The target was the bacterial ATP-dependent Clp protease adapter protein ClpS.

Target sequence: MSDRKLSTREDADVLLEEELKEPRRFRVLLHNDDYTSMDFVVAVLIDIFRKSREQAMSIMLSVHEKGIGVCGVYTAEVAETKVAMVHARARAEGFPLRCSMEEV

Starting binder sequence: GGATVRQRRRRELMRFLGRAEGEAVGEDERFRRYVRRLKRLLVALFREAMRHPEPTERERELMERFMRVYREFREERERRRRQ

Predicted complex (target, then binder):
């Protein structure tokens, strides 16, 4: 067996495994403020992040207790979309709610 | 059953907080302080309820304190409107 054959197969296997790896992941965060209602935060978590009511309540409580709540983990494009949806909905109702994303 | 009644009671307190939040819009810092106190009590109450499948004395005490602060908020708001 030649080194070229073994190297070519190993390169192909590495490239295949890298193509099968999941993309970079981002967690999406909500930040506490004194003006956004608790009900609105729960509605956002249910409607945009597809949380059950119990999950949404728990995350909303974390926002108030810890200053932030983790809404979910997504690919970059999905996380950016979620952040934009939160801001658009919050501003439409007059709330200053901040949403951000950070790499996991 | 009992879980449903307990869930309804928690939803009622959330509704009271929502009213206080709406009524405090455009008011001075005193009313915002009431809203922050109500929020802290409700958060503590919900955490107690999530940790214990049965109602506890602490949960009942937090609920009573919430209602007391809520009544104070309403009384203070009533005084402002009559001025």
């Amino acid at each position: 067996m030649s080194d070229r054959k073994l190297s070519t197969r190993e390169d192909a296997d590495v490239l295949l495994e890298e193509e099968l790896k999941e993309p970079r992941r981002f967690r999406v965060l909500l930040h506490n403020d004194d003006y956004t209602s608790m009900d609105f935060v729960v509605a956002v978590l249910i409607d945009i992040f597809r949380k059950s009511r119990e999950q949404a309540m728990s995350i909303m409580l974390s926002v108030h207790e810890k200053g932030i709540g983790v809404c979910g983990v997504y690919t970059a494009e999905v996380a950016e979309t979620k952040v934009a949806m939160v801001h658009a909905r919050a501003r439409a109702e007059g709330f200053p709610l901040r949403c951000s994303m950070e790499e996991v | 059953g009992g879980a449903t009644v307990r869930q309804r009671r928690r939803r009622e307190l959330m509704r009271f907080l929502g009213r206080a939040e709406g009524e405090a819009v455009g008011e001075d810092e005193r009313f915002r302080r009431y809203v922050r106190r109500l929020k802290r009590l409700l958060v503590a109450l919900f955490r107690e309820a999530m940790r214990h499948p049965e109602p506890t004395e602490r949960e009942r005490e937090l609920m009573e304190r919430f209602m007391r602060v809520y009544r104070e908020f309403r009384e203070e708001r009533e005084r402002r409107r009559r001025q």

All structures and binding effects described here were predicted computationally, and none was measured experimentally.

Variant 1 changed binder Glu21 to Gln in helix 1, and Lys39 to His, Leu42 to Met and Arg47 to Leu in helix 2. Its parent, the starting design, had no reliable placement on ClpS and thus no assignable contacts. The mutations were predicted to be unfavorable for binding. The placement remained uncertain, and the parent was kept.

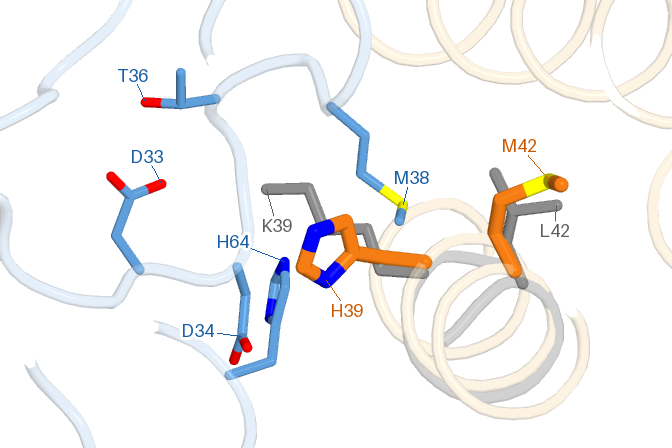
Lys39 to His and Leu42 to Met (old side chains gray, new orange) near target Asp34, Met38 and His64 (blue), with the parent superposed on the variant. Throughout, dashed lines are the polar contacts of just the one model drawn; some don't hold up in repeat predictions, and the text doesn't count them.

Variant 2 changed Glu21 to Arg in helix 1 and Arg74 to Met in helix 3. The pair appeared detrimental to modelled binding. No dependable interface emerged to explain why.

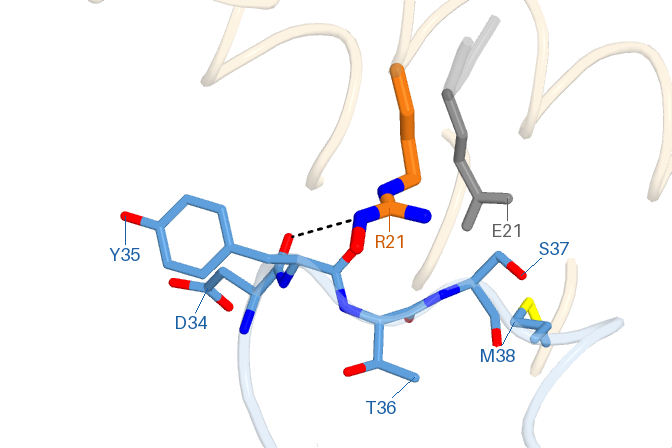
Glu21 to Arg, with target Asp34 through Met38.

Variant 3 changed Arg36 to Ala and Arg47 to Pro, both in helix 2. The predicted outcome for target engagement was a loss. Contacts stayed undefined, although proline, lacking a backbone amide hydrogen, may have disturbed the helix.

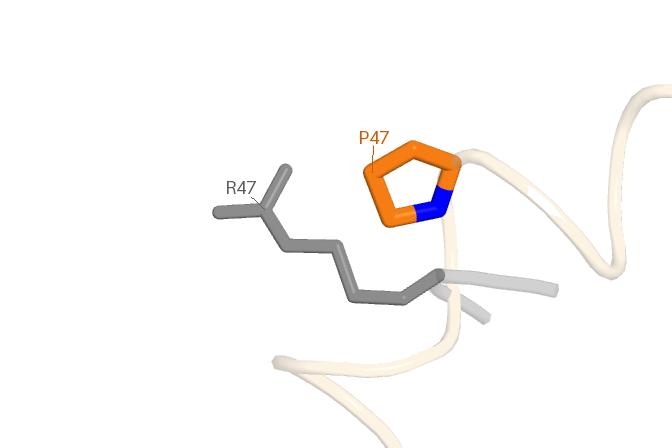
Arg47 to Pro, parent superposed, with no target residue nearby.

Variant 4 combined Arg11 to Asp in helix 1 with Arg47 to Asn and Met50 to Val in helix 2. This set was computed to be unfavorable for binding. The binding mode was still unresolved.

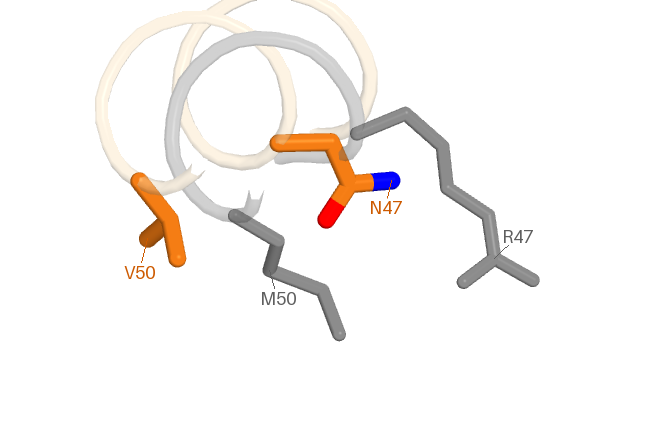
Arg47 to Asn and Met50 to Val, parent superposed, with no target residue in range.

Variant 5 placed polar groups along helix 2 through Lys39 to Thr, Phe46 to Tyr and Arg47 to His. These appeared detrimental to predicted binding, and no trustworthy contacts formed.

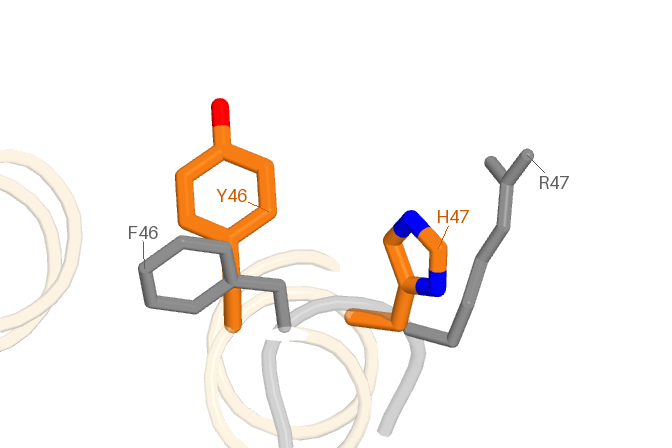
Phe46 to Tyr and Arg47 to His, parent superposed, without neighboring target residues.

Variant 6 paired Leu17 to Tyr in helix 1 with the charge reversal Arg47 to Glu. The modelled result was a loss of engagement, again without a settled orientation.

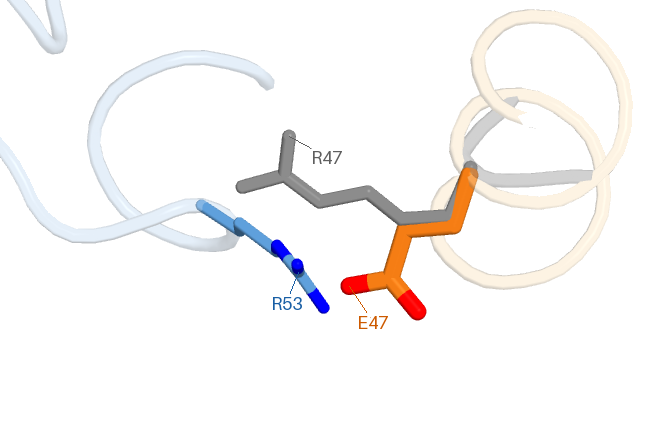
Arg47 to Glu, parent superposed, with target Arg53.

Variant 7 changed Leu17 to Glu and Glu21 to Phe in helix 1, and Val43 to His and Arg47 to His in helix 2. The combination was unfavorable for predicted binding. Its docking was too uncertain to suggest a cause.

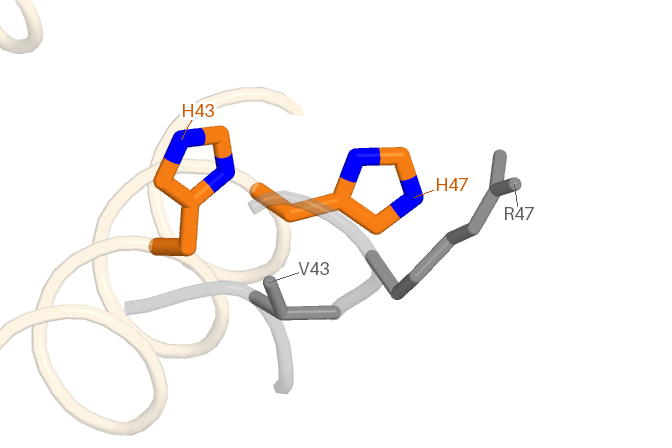
Val43 to His and Arg47 to His, parent superposed, with no target residue close by.

Variant 8 changed Arg33 to Glu, Lys39 to Arg and Arg47 to Glu in helix 2, and Arg58 to Glu in helix 3. This reduction in net positive charge appeared detrimental to computed binding and yielded no defined interface.

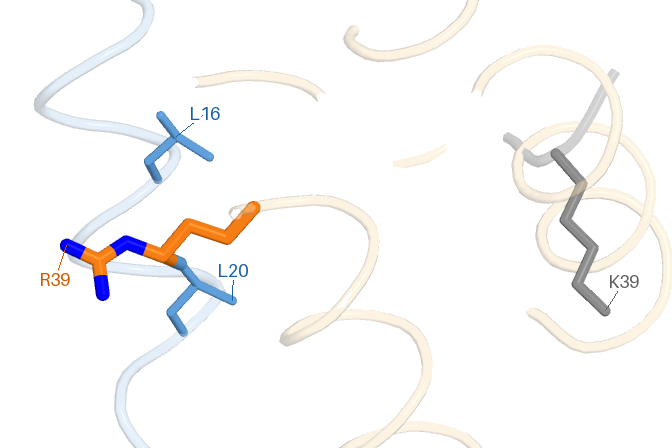
Lys39 to Arg, parent superposed, with target Leu16 and Leu20.

Variant 9 changed Val43 to Leu and Arg47 to Leu. The expected outcome for engagement was a loss. A more hydrophobic helix 2 did not suffice to position the binder.

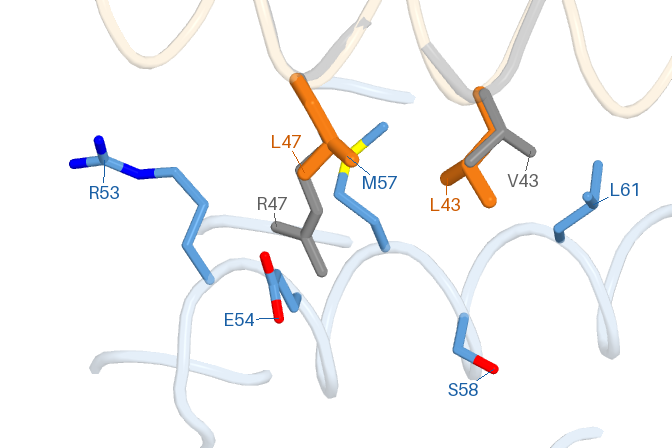
Val43 to Leu and Arg47 to Leu, parent superposed, with target Met57, Ser58 and Leu61.

Variant 10 changed Phe46 to Met, Arg47 to Glu and Glu48 to Asp in helix 2, and Arg81 to Glu in helix 3. These mutations were predicted to be unfavorable for binding, and the complex remained poorly defined.

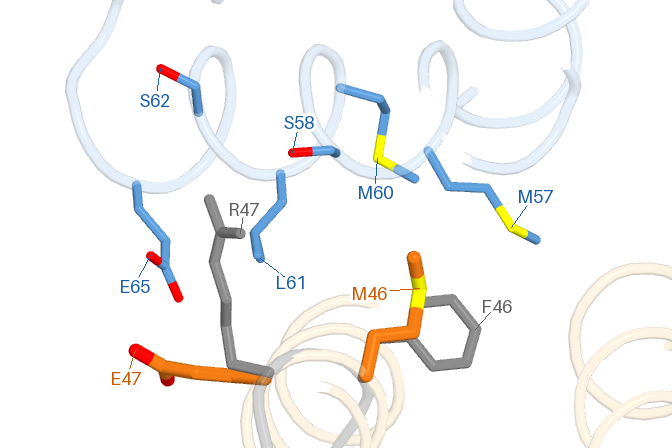
Phe46 to Met and Arg47 to Glu, with target Met57, Leu61 and Glu65.

Variant 11 changed Gln7 to Glu and Glu21 to Gln, both in helix 1. The pair appeared highly beneficial to predicted binding, and this variant became the parent. The binder now had a defined position, in which Gln21 hydrogen-bonded to the backbone of target Asp34 while Glu7 made no persistent contact. A neutral amide can donate hydrogen bonds and probably suited this acidic loop residue better than a carboxylate did. However, neither mutation was tested alone, and Gln21 had not rescued variant 1.

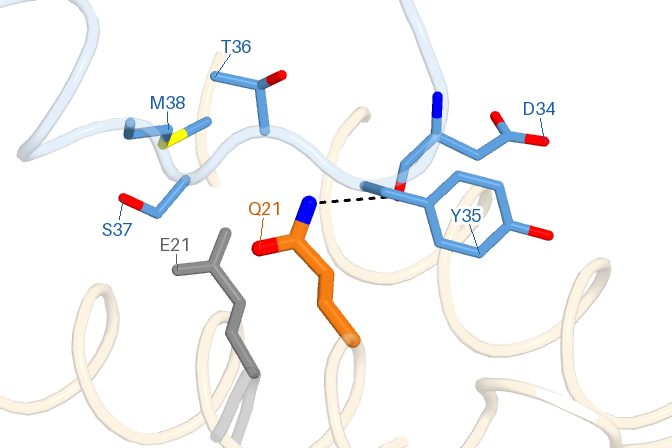
Glu21 to Gln, with target Asp34 through Met38.

Variant 12 changed Gly22 to Ala in helix 1, and Arg33 to Glu and Phe46 to Leu in helix 2. Only Phe46 had consistently touched ClpS, resting against its helical residues Met57 and Leu61. The predicted outcome for engagement was an improvement, and all three mutations were carried forward. Leu46 kept both partners, while Ala22 and Glu33 stayed out of steady contact. Elsewhere, binder Met14 reached target Met57, and binder Arg11 approached the similarly charged target Arg53. Leucine may have fitted the hydrophobic patch more neatly, or alanine may have stabilized helix 1.

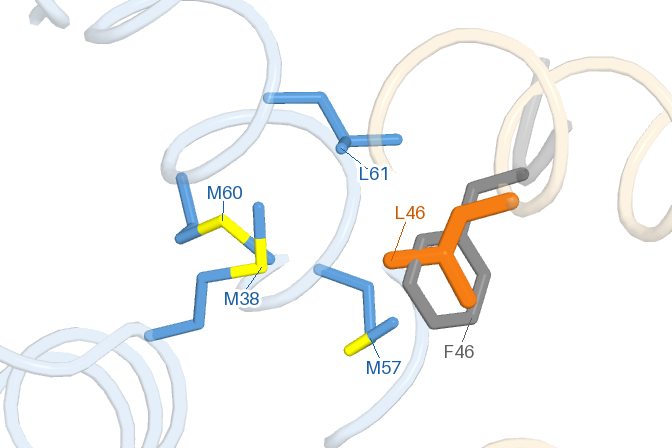
Phe46 to Leu, with target Met38, Met57, Met60 and Leu61.

Variant 13 changed Leu42 to Ile, Leu46 to Thr and Arg47 to Leu. In the parent, Leu42 lay against target Met38 and Leu46 against target Met57 and Leu61, while Arg47 contacted target Leu61 and formed a salt bridge with target Glu65. The set was predicted to be strongly unfavorable for binding. The binder could no longer be placed reliably, plausibly because threonine offered less nonpolar surface and Leu47 could not form the salt bridge.

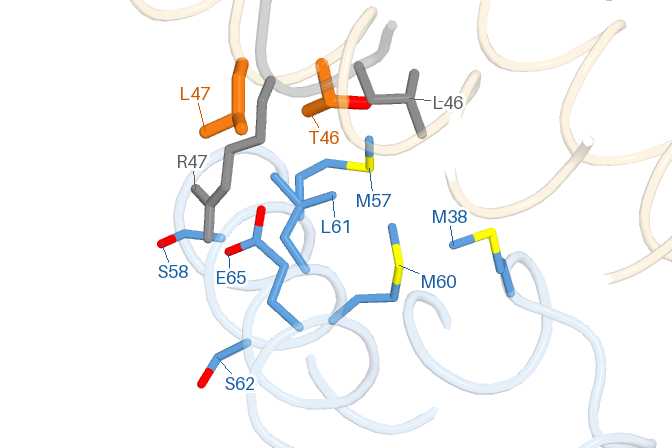
Leu46 to Thr and Arg47 to Leu, with target Met57, Leu61 and Glu65.

Variant 14 changed Gln21 to Ser and Lys39 to Arg. Gln21 had hydrogen-bonded to the target backbone at Asp34 and Thr36, and Lys39 had done so at Asp33 while leaning on target His64. The pair appeared detrimental to modelled binding. Arg39 kept the His64 contact and formed a salt bridge and a backbone hydrogen bond with target Asp34, but Ser21 only grazed that residue, and binder Arg47 lost its packing against target Glu65. Serine was probably too short to replace glutamine at the loop.

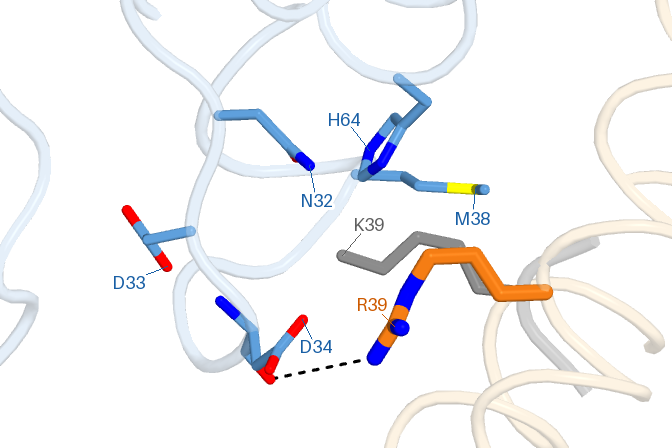
Lys39 to Arg, with target Asp33, Asp34 and His64.

Variant 15 changed Gln21 to Met, Val25 to Leu and Leu42 to Tyr. Gln21 had bonded to the target loop backbone, Val25 in helix 1 had touched target Tyr35, and Leu42 had touched target Met38. The computed outcome for engagement was a large loss. Met21 made no lasting contact, although Leu25 met target Tyr35 and Ser37, and Tyr42 remained on Met38. Binder Arg32 and Lys39 gained contacts with target Tyr35 and Met38, respectively, but binder Met14 lost target Met38 and Asp39, and binder Leu17 also lost Met38. Removing the amide and adding bulk may together have displaced helix 1.

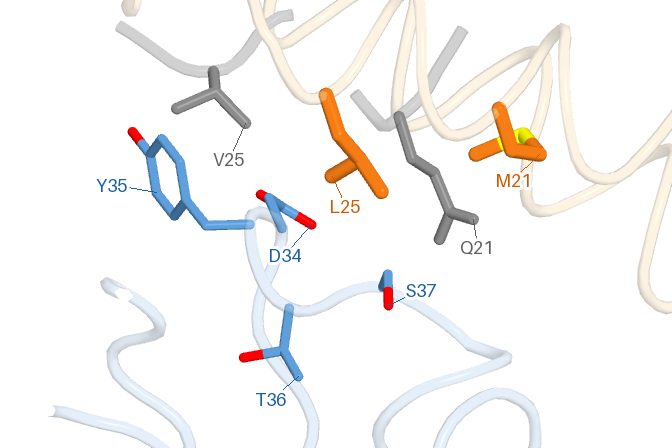
Gln21 to Met and Val25 to Leu, parent superposed, with target Asp34 through Ser37.

Variant 16 changed Arg32 to Ile, Arg36 to Ile and Met50 to Ile in helix 2. Arg32 had brushed target Tyr35, Arg36 had formed a salt bridge with target Asp34, and Met50 had rested on target Ser58. The mutations were unfavorable for predicted binding. Ile32 packed against Tyr35, but Ile36 and Ile50 made only marginal contact with target Asp34 and Leu61, respectively. Binder Lys39 took up a salt bridge with Asp34, which apparently did not compensate for the charge and reach that were lost.

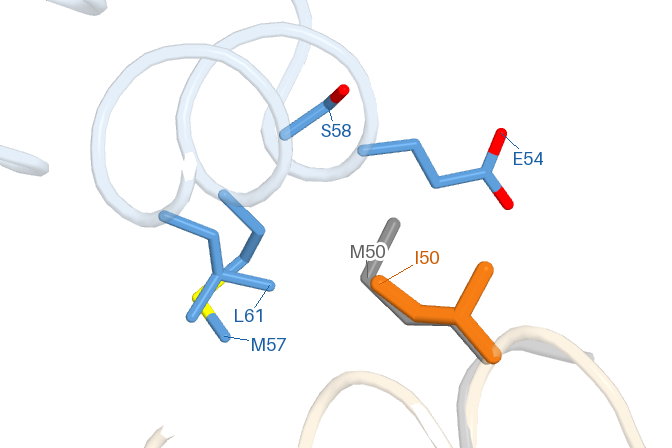
Met50 to Ile, with target Glu54, Met57, Ser58 and Leu61.

Variant 17 changed Thr4 to Ser and Arg11 to Glu in helix 1, and Tyr34 to Arg and Lys39 to Val in helix 2. Thr4 and Tyr34 had lacked steady contacts, Arg11 had lain near target Arg53, and Lys39 had engaged target His64 and the Asp33 backbone. The set appeared beneficial to predicted binding and was retained. Val39 nestled against target Met38 and His64, Glu11 lightly touched target Arg53, and Ser4 and Arg34 found no steady partner. Binder Arg32 and Arg36 gained packing against target Tyr35 and Asp34, respectively. Binder Leu17 and Arg47 lost theirs against target Met38 and Glu65, and Gln21 lost its bond to target Thr36. Relief of repulsion near Arg53 and nonpolar packing by Val39 were plausible causes that could not be separated.

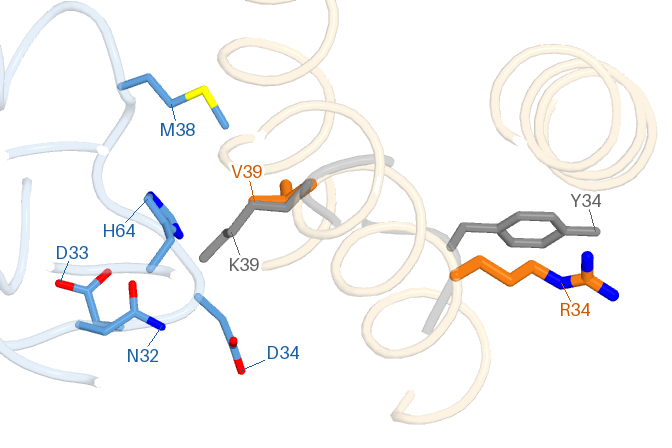
Tyr34 to Arg and Lys39 to Val, with target Asp33, Asp34, Met38 and His64.

Variant 17, which also carried the mutations of variants 11 and 12, was the best design overall. Its interface was confidently modelled, and its predicted binding was far better than that of the starting design.

Final binder sequence: GGASVRERRREELMRFLGRAQAEAVGEDERFRERVRRLVRLLVALLREAMRHPEPTERERELMERFMRVYREFREERERRRRQ

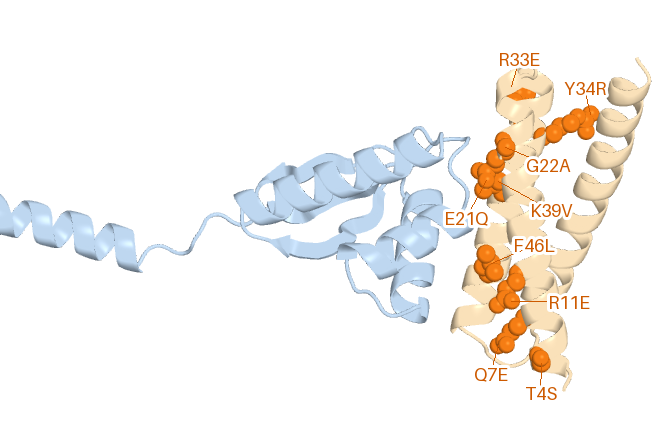
The final complex, with ClpS pale blue, the binder pale orange and side chains that differ from the start as orange spheres.

Overall, the predictions favored a nonpolar binder face, formed by Met14, Val39, Leu42, Val43, Leu46 and Met50, over target Met38, Met57, Leu61 and His64. At the target loop, they favored a neutral amide at binder position 21 to bond with the Asp34 backbone, an arginine at 36 to pair with the Asp34 carboxylate, and Val25 and Arg32 to cover target Tyr35. At the target helix, they favored a long, positive side chain at binder position 47, where arginine hydrogen-bonded to target Ser58 and Ser62 and formed a salt bridge with target Glu65.

Every variant that replaced Arg47 was predicted to bind worse. The disfavored combinations also included binders with serine or methionine at 21, tyrosine at 42, threonine at 46, or isoleucine at 36 and 50, and a positive charge near target Arg53 seemed best avoided. Because every variant carried several mutations, these preferences for individual positions remained inferences.